# Reading an antibody interface on a Pseudomonas DUF1652 protein

A leucine in a loop just ahead of a short strand marked this site, touched by both the heavy and light chains of an antibody Fv. It belonged to the target, a DUF1652 domain-containing protein from Pseudomonas. All structures and binding outcomes here were computed estimates, and none was measured.

Target sequence: MFLSALELRNIIESSFLPKRCQCTLTPELSMTIKVYSDRETDHLDLIKTGIDAKHLNGCREINELITELREDMQKRADVQPLHPDRKAL

Starting Fv: VH: QVQLVQSGAEVRKPGASVTVSCKTSGYTFTKHDIVWVRQAPGQGLEWMGVINPRSGETYFAQKFKGRVTLTRDTSTSTVFMELSSLRSDDTAIYYCARERWPIVDVDWAPTLTFWGQGTLVTVSS VL: DIVMTQSPLSLPVTPGEAASISCRSSQSLLLAPGVNLVDWYLQKPGQSPQLLIYLNSERATGVPHRFSGSGSGTEFTLKISRVEAEDVGVYYCMQNYTTPTFGQGTKVEIK

The predicted pose of the binder on its target:
Amino acid sequence: MFLSALELRNIIESSFLPKRCQCTLTPELSMTIKVYSDRETDHLDLIKTGIDAKHLNGCREINELITELREDMQKRADVQPLHPDRKAL
Amino acid sequence: QVQLVQSGAEVRKPGASVTVSCKTSGYTFTKHDIVWVRQAPGQGLEWMGVINPRSGETYFAQKFKGRVTLTRDTSTSTVFMELSSLRSDDTAIYYCARERWPIVDVDWAPTLTFWGQGTLVTVSS
Amino acid sequence: DIVMTQSPLSLPVTPGEAASISCRSSQSLLLAPGVNLVDWYLQKPGQSPQLLIYLNSERATGVPHRFSGSGSGTEFTLKISRVEAEDVGVYYCMQNYTTPTFGQGTKVEIK
Repeated sequence: MFLSALELRNIIESSFLPKRCQCTLTPELSMTIKVYSDRETDHLDLIKTGIDAKHLNGCREINELITELREDMQKRADVQPLHPDRKAL
Repeated sequence: QVQLVQSGAEVRKPGASVTVSCKTSGYTFTKHDIVWVRQAPGQGLEWMGVINPRSGETYFAQKFKGRVTLTRDTSTSTVFMELSSLRSDDTAIYYCARERWPIVDVDWAPTLTFWGQGTLVTVSS
Repeated sequence: DIVMTQSPLSLPVTPGEAASISCRSSQSLLLAPGVNLVDWYLQKPGQSPQLLIYLNSERATGVPHRFSGSGSGTEFTLKISRVEAEDVGVYYCMQNYTTPTFGQGTKVEIK
């Protein structure tokens, strides 16, 4: 059974509640996920672009994506070393 | 409620040094870097440097390397900016500002979400 | 250093009109598809700067929806769909792709 773009977006966006999540999908099936802070701000906690949604055909693949994103948010909660020259490497 | 409160206005002669303090409250001091930005009278904004308050690590714009020192005192949640070898063109309002909460997959993007009230430093003969 | 060039430098507006401020960078600010490292700040008369827009298009907390950012690569635009009296001040773009630099500022004032 194929998921519609709307169904896929609803599943992903619901997975981050109570945080607001915006999922967008291009006709080429390139997906962008934005997850916002639940601290009553519009502050962005995560932005992931260029996700190939052709691979998101079932519950396992969708769950693996969501788990990875949640783990990434957990790992980065504390630390901000700031070295602008790093981007110039 | 996040606040950054800066020390009062300063007057100095050329060749002297000045220190401006920035006392923070309303958040965990060690979780956000502090940036310094200045604004000469009638001019635009100029990014000076940044301190990581957890590690004490600093980074400066090339123009200010060697003249600016940033330090912090974690027990008082305060950052200090010292500018040495002052010249008349260092007359400006100096701001401290707090960086935003980190965003996953944006390794570094120093967006300045909260600002101090500014400190006028006047350098005149 | 990346140079940020704003235009216009002065922008008189009538309340209720739309306003558009451009910012051009000397090199691309695109980090990843759809991710551009540009902020917009407003400094109201007699105040510290305040964040309006980060990552080119994300509104900061409490910023009205009449403010929007767009563009990619080296060309960026801040739009105010209907200017209000409280929107007067100097608008700055800032790149944070490398050591941050600001544009020269655009003074918005009521004519």

Numbering runs sequentially along each chain and follows no antibody scheme. That leucine was target L44, met by heavy I103 and by light Y54 and E58. Heavy CDR-H3 paired its backbone with the strand at target D45 and I47, while heavy W108 and CDR-H2 lay against the target's C-terminal tail. Each round changed the parent, meaning the best design so far.

## The target's tail

In round 1, the predicted effect of heavy W108->D was much weaker binding. This CDR-H3 tryptophan had rested against target L82, P84 and K87, with a backbone hydrogen bond to K87. The variant could not be placed reliably, so its contacts were unknown, but a small charged side chain was probably a poor substitute for a broad ring.

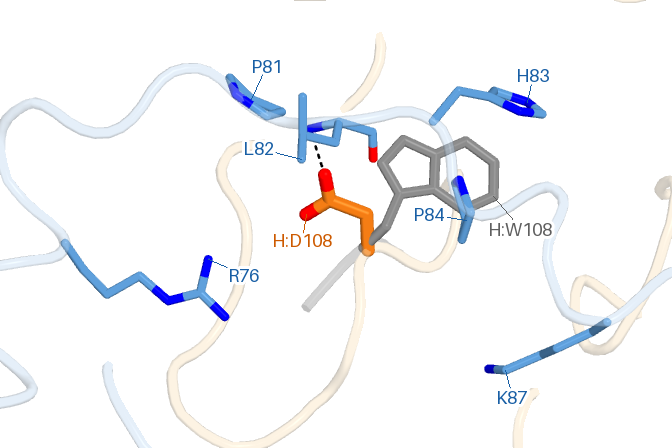
Heavy W108->D near target L82, P84 and K87, with the old side chain gray, the new one orange and target residues blue. Only one of the repeated predictions is pictured each time, with dashes for its possible hydrogen bonds; some don't hold up in repeat predictions, and the text doesn't count them.

For the heavy N52->L variant of round 2, predicted binding strength shrank. The CDR-H2 asparagine had only grazed target Q80 and P81. With leucine the pose shifted, and the new side chain met target R86. Heavy D33 and E99 gained salt bridges to that arginine, so the contacts alone did not explain the decline.

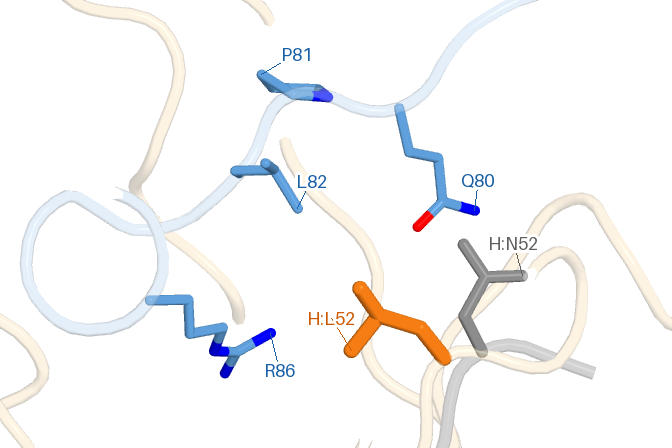
Heavy N52->L with target Q80, P81, L82 and R86.

## CDR-H3 between the loop and the tail

In round 3, heavy R100->Y was predicted to enhance affinity, and it became the parent. The arginine had hardly reached target H43. Tyrosine lay against target L44 and hydrogen-bonded to its backbone and to target D45, suggesting that a ring with a polar tip suited this mixed surface. Heavy R98 gained a salt bridge to target E40, and heavy D105 traded its salt bridge with target K48 for backbone pairing with I47.

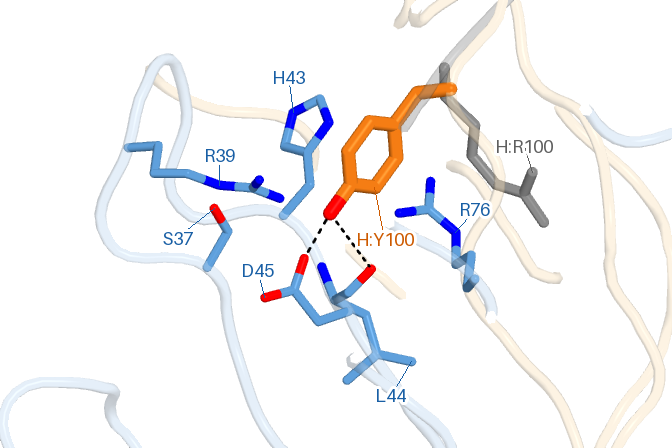
Heavy R100->Y with target S37, H43, L44 and D45.

Round 4 combined heavy Y27->H/R98->K/W108->D, and its computed classification was strongly affinity-reducing. In the parent, heavy Y27 had skimmed target E40, heavy R98 had formed the salt bridge to it, and heavy W108 had rested on target P81. No trustworthy pose emerged. The aspartate was a suspect after round 1, although the three changes could not be separated here.

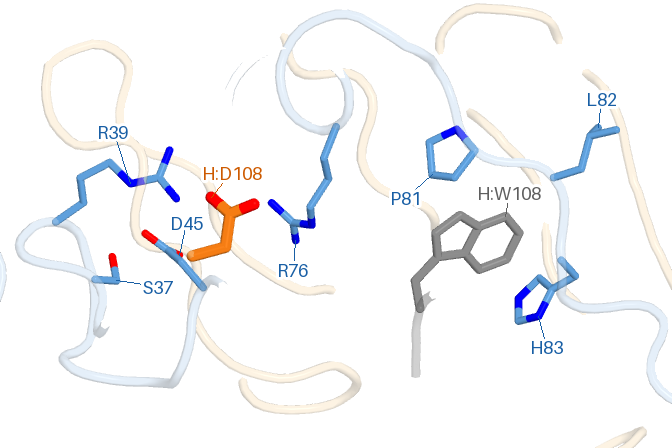
Heavy W108->D, with the variant laid onto the parent's pose, near target R76, P81 and L82.

With heavy W101->Y/W108->D in round 5, the binder was predicted to grip the target far worse. Both tryptophans had leaned on target P81. In a shifted pose, the tyrosine met target Q80 and the aspartate scarcely reached target R86. The heavy R98 salt bridge and the heavy Y100 bond to target L44 also disappeared, suggesting that losses at the tail could unsettle the rest of CDR-H3.

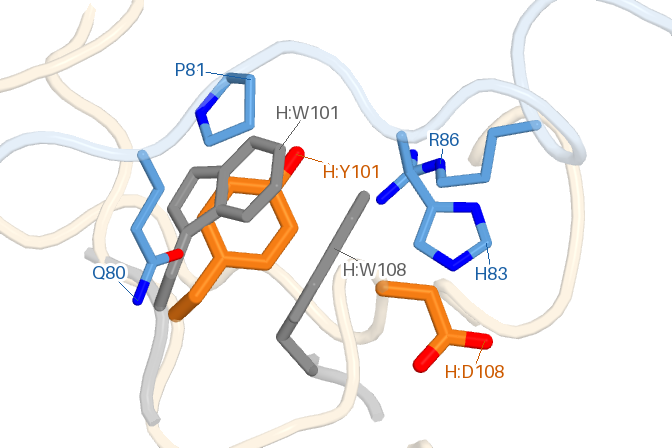
Heavy W101->Y/W108->D, with the parent laid onto the new pose, near target Q80, P81 and R86.

In round 6, the predicted effect of heavy D107->I/W108->F with light Y54->D was much weaker binding. Isoleucine gave up a salt bridge to target R86 for contact with K87 and A88, and phenylalanine touched target R76, V79, P81 and K87. The light framework tyrosine had covered target H43 and L44 and bonded to the L44 backbone, whereas aspartate made no lasting contact. That loss may have outweighed the new packing.

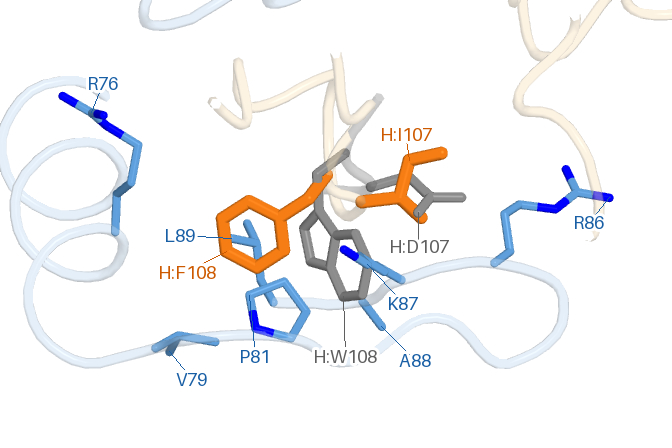
Heavy D107->I/W108->F with target R76, P81, R86, K87 and A88.

## The strand edge and its neighbours

For round 7's variant, heavy P102->T with light T99->D, predicted binding strength grew greatly, and both changes entered the parent. Threonine kept the proline's contact with target L44 and added a hydrogen bond to its backbone. Proline cannot donate such a bond, and it also restricts loop shape. In CDR-L3, aspartate touched and hydrogen-bonded to target H83, where threonine had made no stable contact. Either change, or both, could have supplied the gain.

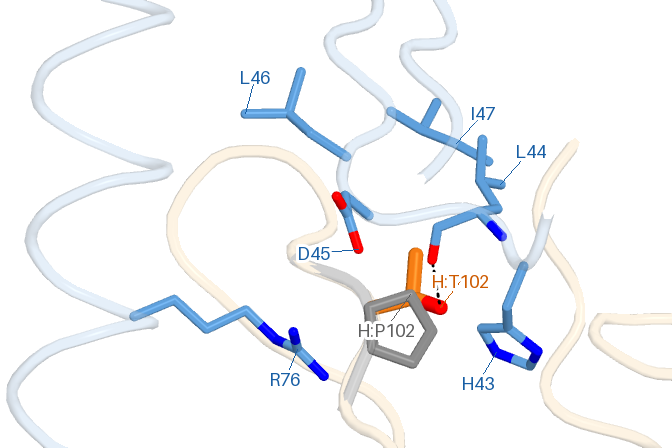
Heavy P102->T with target L44, D45, L46 and I47.

In round 8, heavy I51->E/D105->R/T111->Y was predicted to lower affinity. Heavy D105 had paired with the backbone of target I47 and hydrogen-bonded to both the backbone and side chain of target T49. The much longer arginine merely brushed them. Heavy position 51 stayed marginal beside target L82, while heavy Y111 kept contact with target H43 and added a bond to the L44 backbone. The loosened strand seemed the likeliest cost.

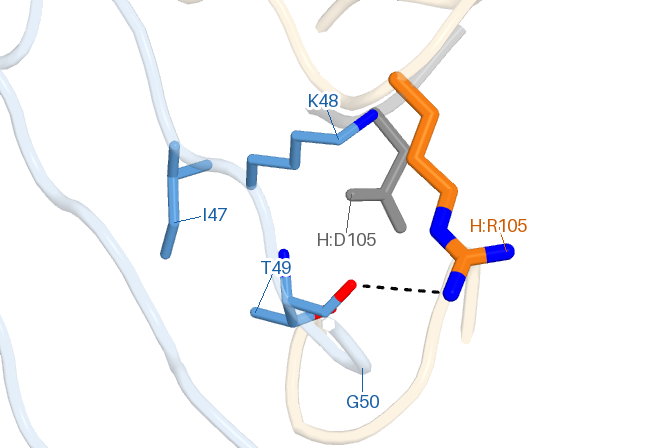
Heavy D105->R with target I47, K48, T49 and G50.

Round 9 tested heavy D105->M/W108->I, which the prediction classed as strongly affinity-reducing. Methionine preserved the pairing with target I47 and lay along K48 and T49, but lost the hydrogen bonds to T49. Isoleucine only grazed target R86, where tryptophan had made a backbone bond while covering P81 and P84. The strand and the tail thus both lost contacts.

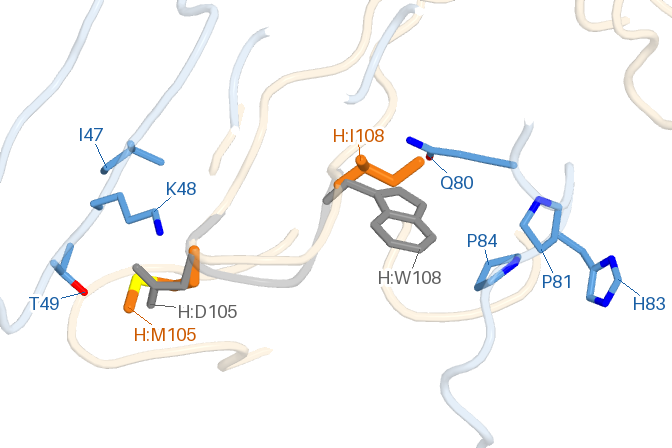
Heavy D105->M/W108->I with target I47, T49, P81 and P84.

With heavy V104->T and light L55->F/N96->Q in round 10, the modelled binder gripped the target worse. Threonine and phenylalanine made closer contact than their predecessors with target I47 and L44, respectively, and glutamine kept a backbone bond to target R86. However, heavy D105 lost its backbone pairing with target I47. Extra packing may have come at the expense of strand alignment.

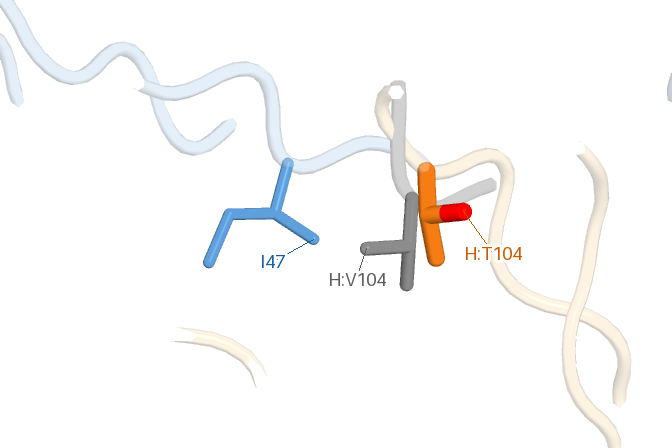
Heavy V104->T beside target I47.

In round 11, the computed effect of heavy T102->W/D105->Y was much weaker binding. Tryptophan still touched target L44 but lacked threonine's bond to its backbone. Tyrosine kept the pairing with target I47, yet rested on K48 and abandoned T49. Large rings apparently fitted this edge less well than short polar groups, though neither change was tested alone.

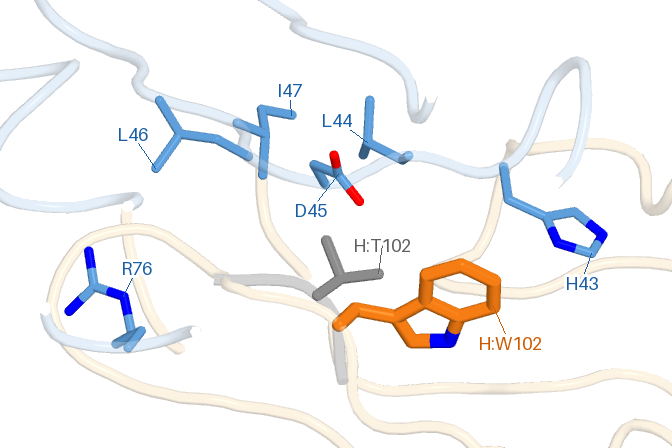
Heavy T102->W with target H43, L44, D45 and L46.

For the heavy E57->D/T102->I variant of round 12, predicted binding strength stayed about the same, and the parent was kept. The shorter CDR-H2 acid drew back from target L82. Isoleucine retained contact with target L44 without the hydrogen bond. This suggested that a compact, branched shape at heavy position 102 could serve even without a hydroxyl.

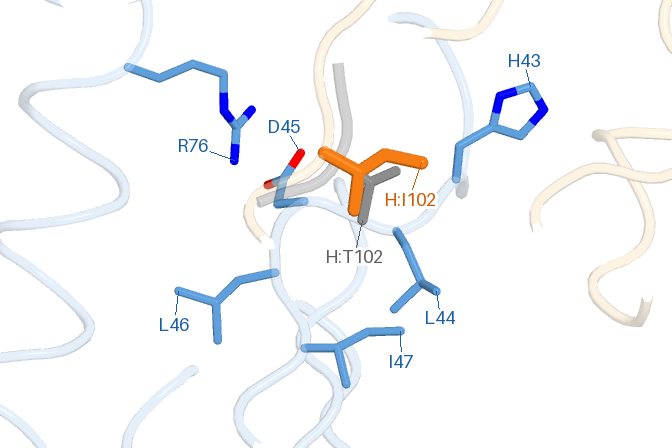
Heavy T102->I with target L44, L46 and I47.

## The heavy loops along the tail and strand

In round 13, heavy D33->N/I103->L/D107->S was predicted to enhance affinity, and all three changes passed into the parent. In CDR-H1, asparagine hydrogen-bonded to target Q80 and the P81 backbone, which aspartate had only skimmed. Its amide can donate to a backbone carbonyl, as a carboxylate cannot. Leucine kept the pairing with target D45 and I47 and added D72 to its contacts with L46 and R76. Serine surrendered the salt bridge to target R86, while heavy W47 and Y59 gained contact with target P84. No single change could be credited.

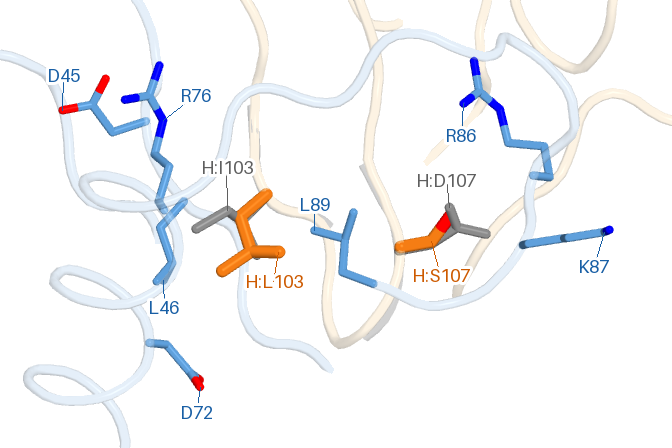
Heavy I103->L/D107->S with target L46, D72, R76 and R86.

Round 14 joined heavy N52->F/S107->K with light L37->I, and its computed classification was affinity-reducing. Phenylalanine lay against target Q80 and P81 but lost asparagine's hydrogen bond to Q80. Heavy T30 and N33 lost their bonds to that glutamine too. Neither the lysine nor light position 37 held a lasting contact, so the disrupted polar network was the most plausible cause.

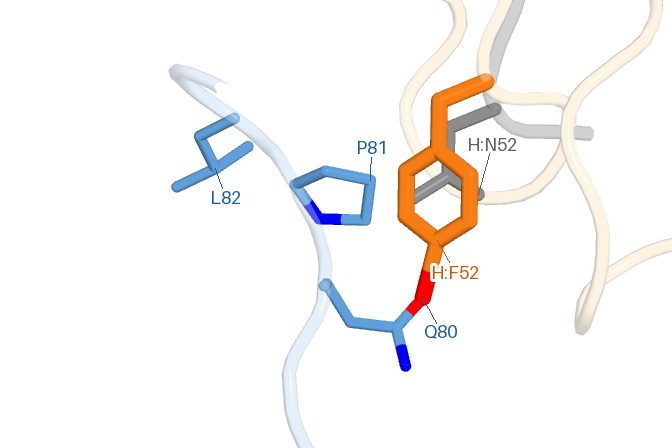
Heavy N52->F with target Q80, P81 and L82.

With heavy Y27->L/Y59->M/D105->E in round 15, the binder was expected to grip the target worse. Leucine lost a faint contact with target E40. Methionine retained target L82 and H83 but missed P84, which the tyrosine ring had covered. Glutamate kept the bonds to target I47 and T49 while its packing moved to K48. The visible losses lay largely along the tail, but that did not clear the glutamate.

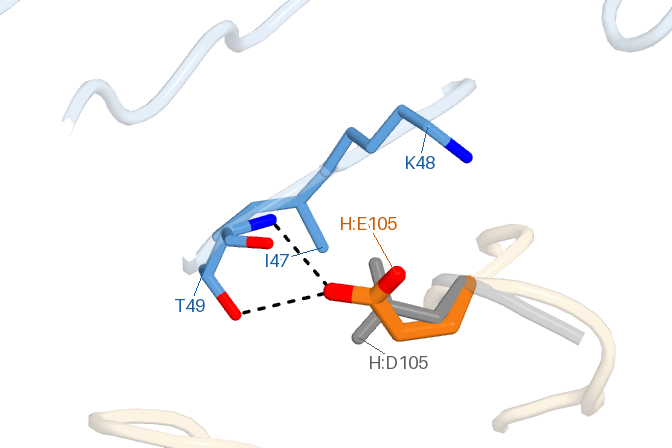
Heavy D105->E with target I47, K48 and T49.

In round 16, the expected effect of heavy N33->D/D105->L/V106->F was much weaker binding. The restored aspartate still bonded to target Q80, but not to the P81 backbone. Leucine lost target T49 and hardly reached I47, and phenylalanine lost valine's backbone pairing with target L89. Each change removed bonds to the target's main chain, and the costs may have accumulated.

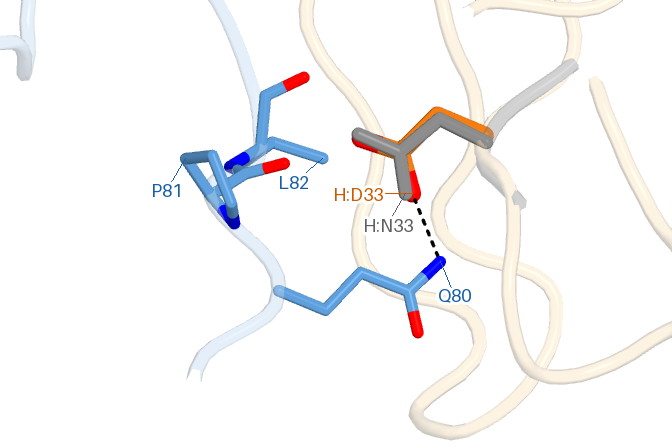
Heavy N33->D with target Q80, P81 and L82.

For heavy D105->E alone, in round 17, predicted binding strength shrank. Glutamate formed a salt bridge with target K48 and kept a bond to the T49 backbone, but lost the I47 pairing and the bond to the T49 side chain. Since the charge was unchanged, the extra methylene was the probable problem, as it may also have been in round 15.

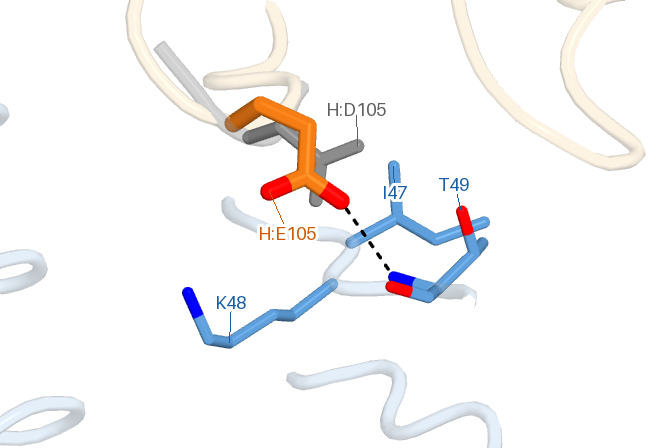
Heavy D105->E beside target I47, K48 and T49.

In round 18, heavy W108->D with light Y97->F was predicted to lower affinity. Tryptophan's contacts with target P81, L82 and L89 gave way to a salt bridge with R76 and a backbone bond to R86. The CDR-L3 phenylalanine reached target R86 and L89, where tyrosine had only brushed P84. These gains apparently did not repay the loss of the large ring and of bonds to target Q80.

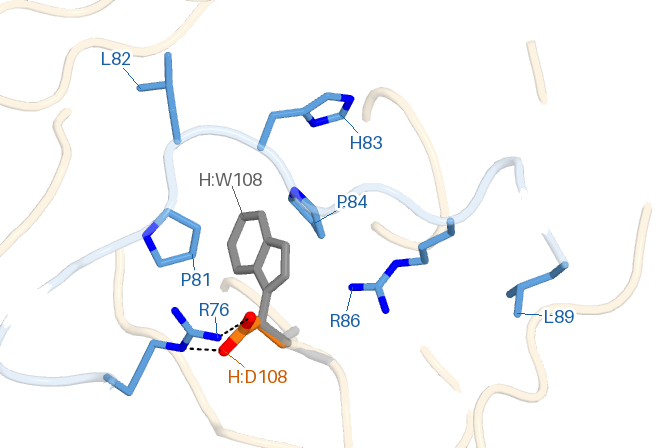
Heavy W108->D with target R76, P81, L82, R86 and L89.

## The whole interface

The best design came from round 13. It carried heavy D33->N/R100->Y/P102->T/I103->L/D107->S and light T99->D, had a confidently modelled interface, and was predicted to bind far better than the start.

Final Fv: VH: QVQLVQSGAEVRKPGASVTVSCKTSGYTFTKHNIVWVRQAPGQGLEWMGVINPRSGETYFAQKFKGRVTLTRDTSTSTVFMELSSLRSDDTAIYYCAREYWTLVDVSWAPTLTFWGQGTLVTVSS VL: DIVMTQSPLSLPVTPGEAASISCRSSQSLLLAPGVNLVDWYLQKPGQSPQLLIYLNSERATGVPHRFSGSGSGTEFTLKISRVEAEDVGVYYCMQNYTDPTFGQGTKVEIK

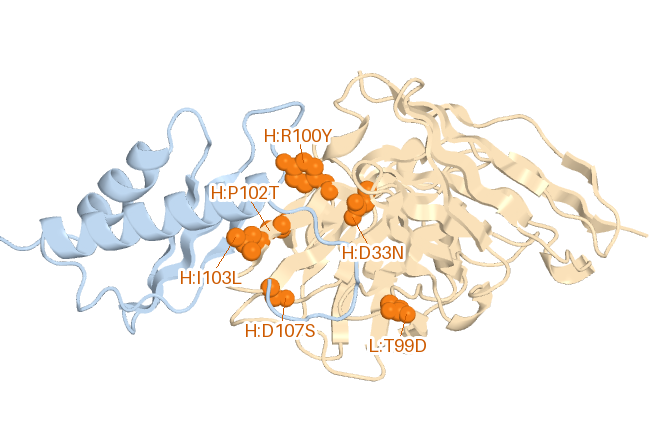
The whole final complex, with the target pale blue, the binder pale orange and side chains that differ from the start as orange spheres.

The predictions favored a CDR-H3 that followed the target's loop and strand from L44 to T49. That meant tyrosine at heavy 100, a compact branched residue at heavy 102, an aliphatic residue with a paired backbone at heavy 103, and aspartate at heavy 105, where even glutamate fell short. Light Y54 and E58 flanked target L44, and heavy R98 paired with target E40.

Along the tail, they favored tryptophan at heavy 108 and small amides at heavy 33 and 52 around target Q80. Heavy Y59 supplied a ring against target P84, and light D99 accompanied the largest gain, although its contact with target H83 did not persist in the final model. Only heavy positions 52, 100, 105 and 108 were changed singly, so the other preferences were less certain.

The predictions argued against removing the heavy 108 tryptophan, placing larger or hydrophobic side chains at heavy 52 or 105, and accepting extra packing or a new salt bridge at the price of backbone pairing with the strand.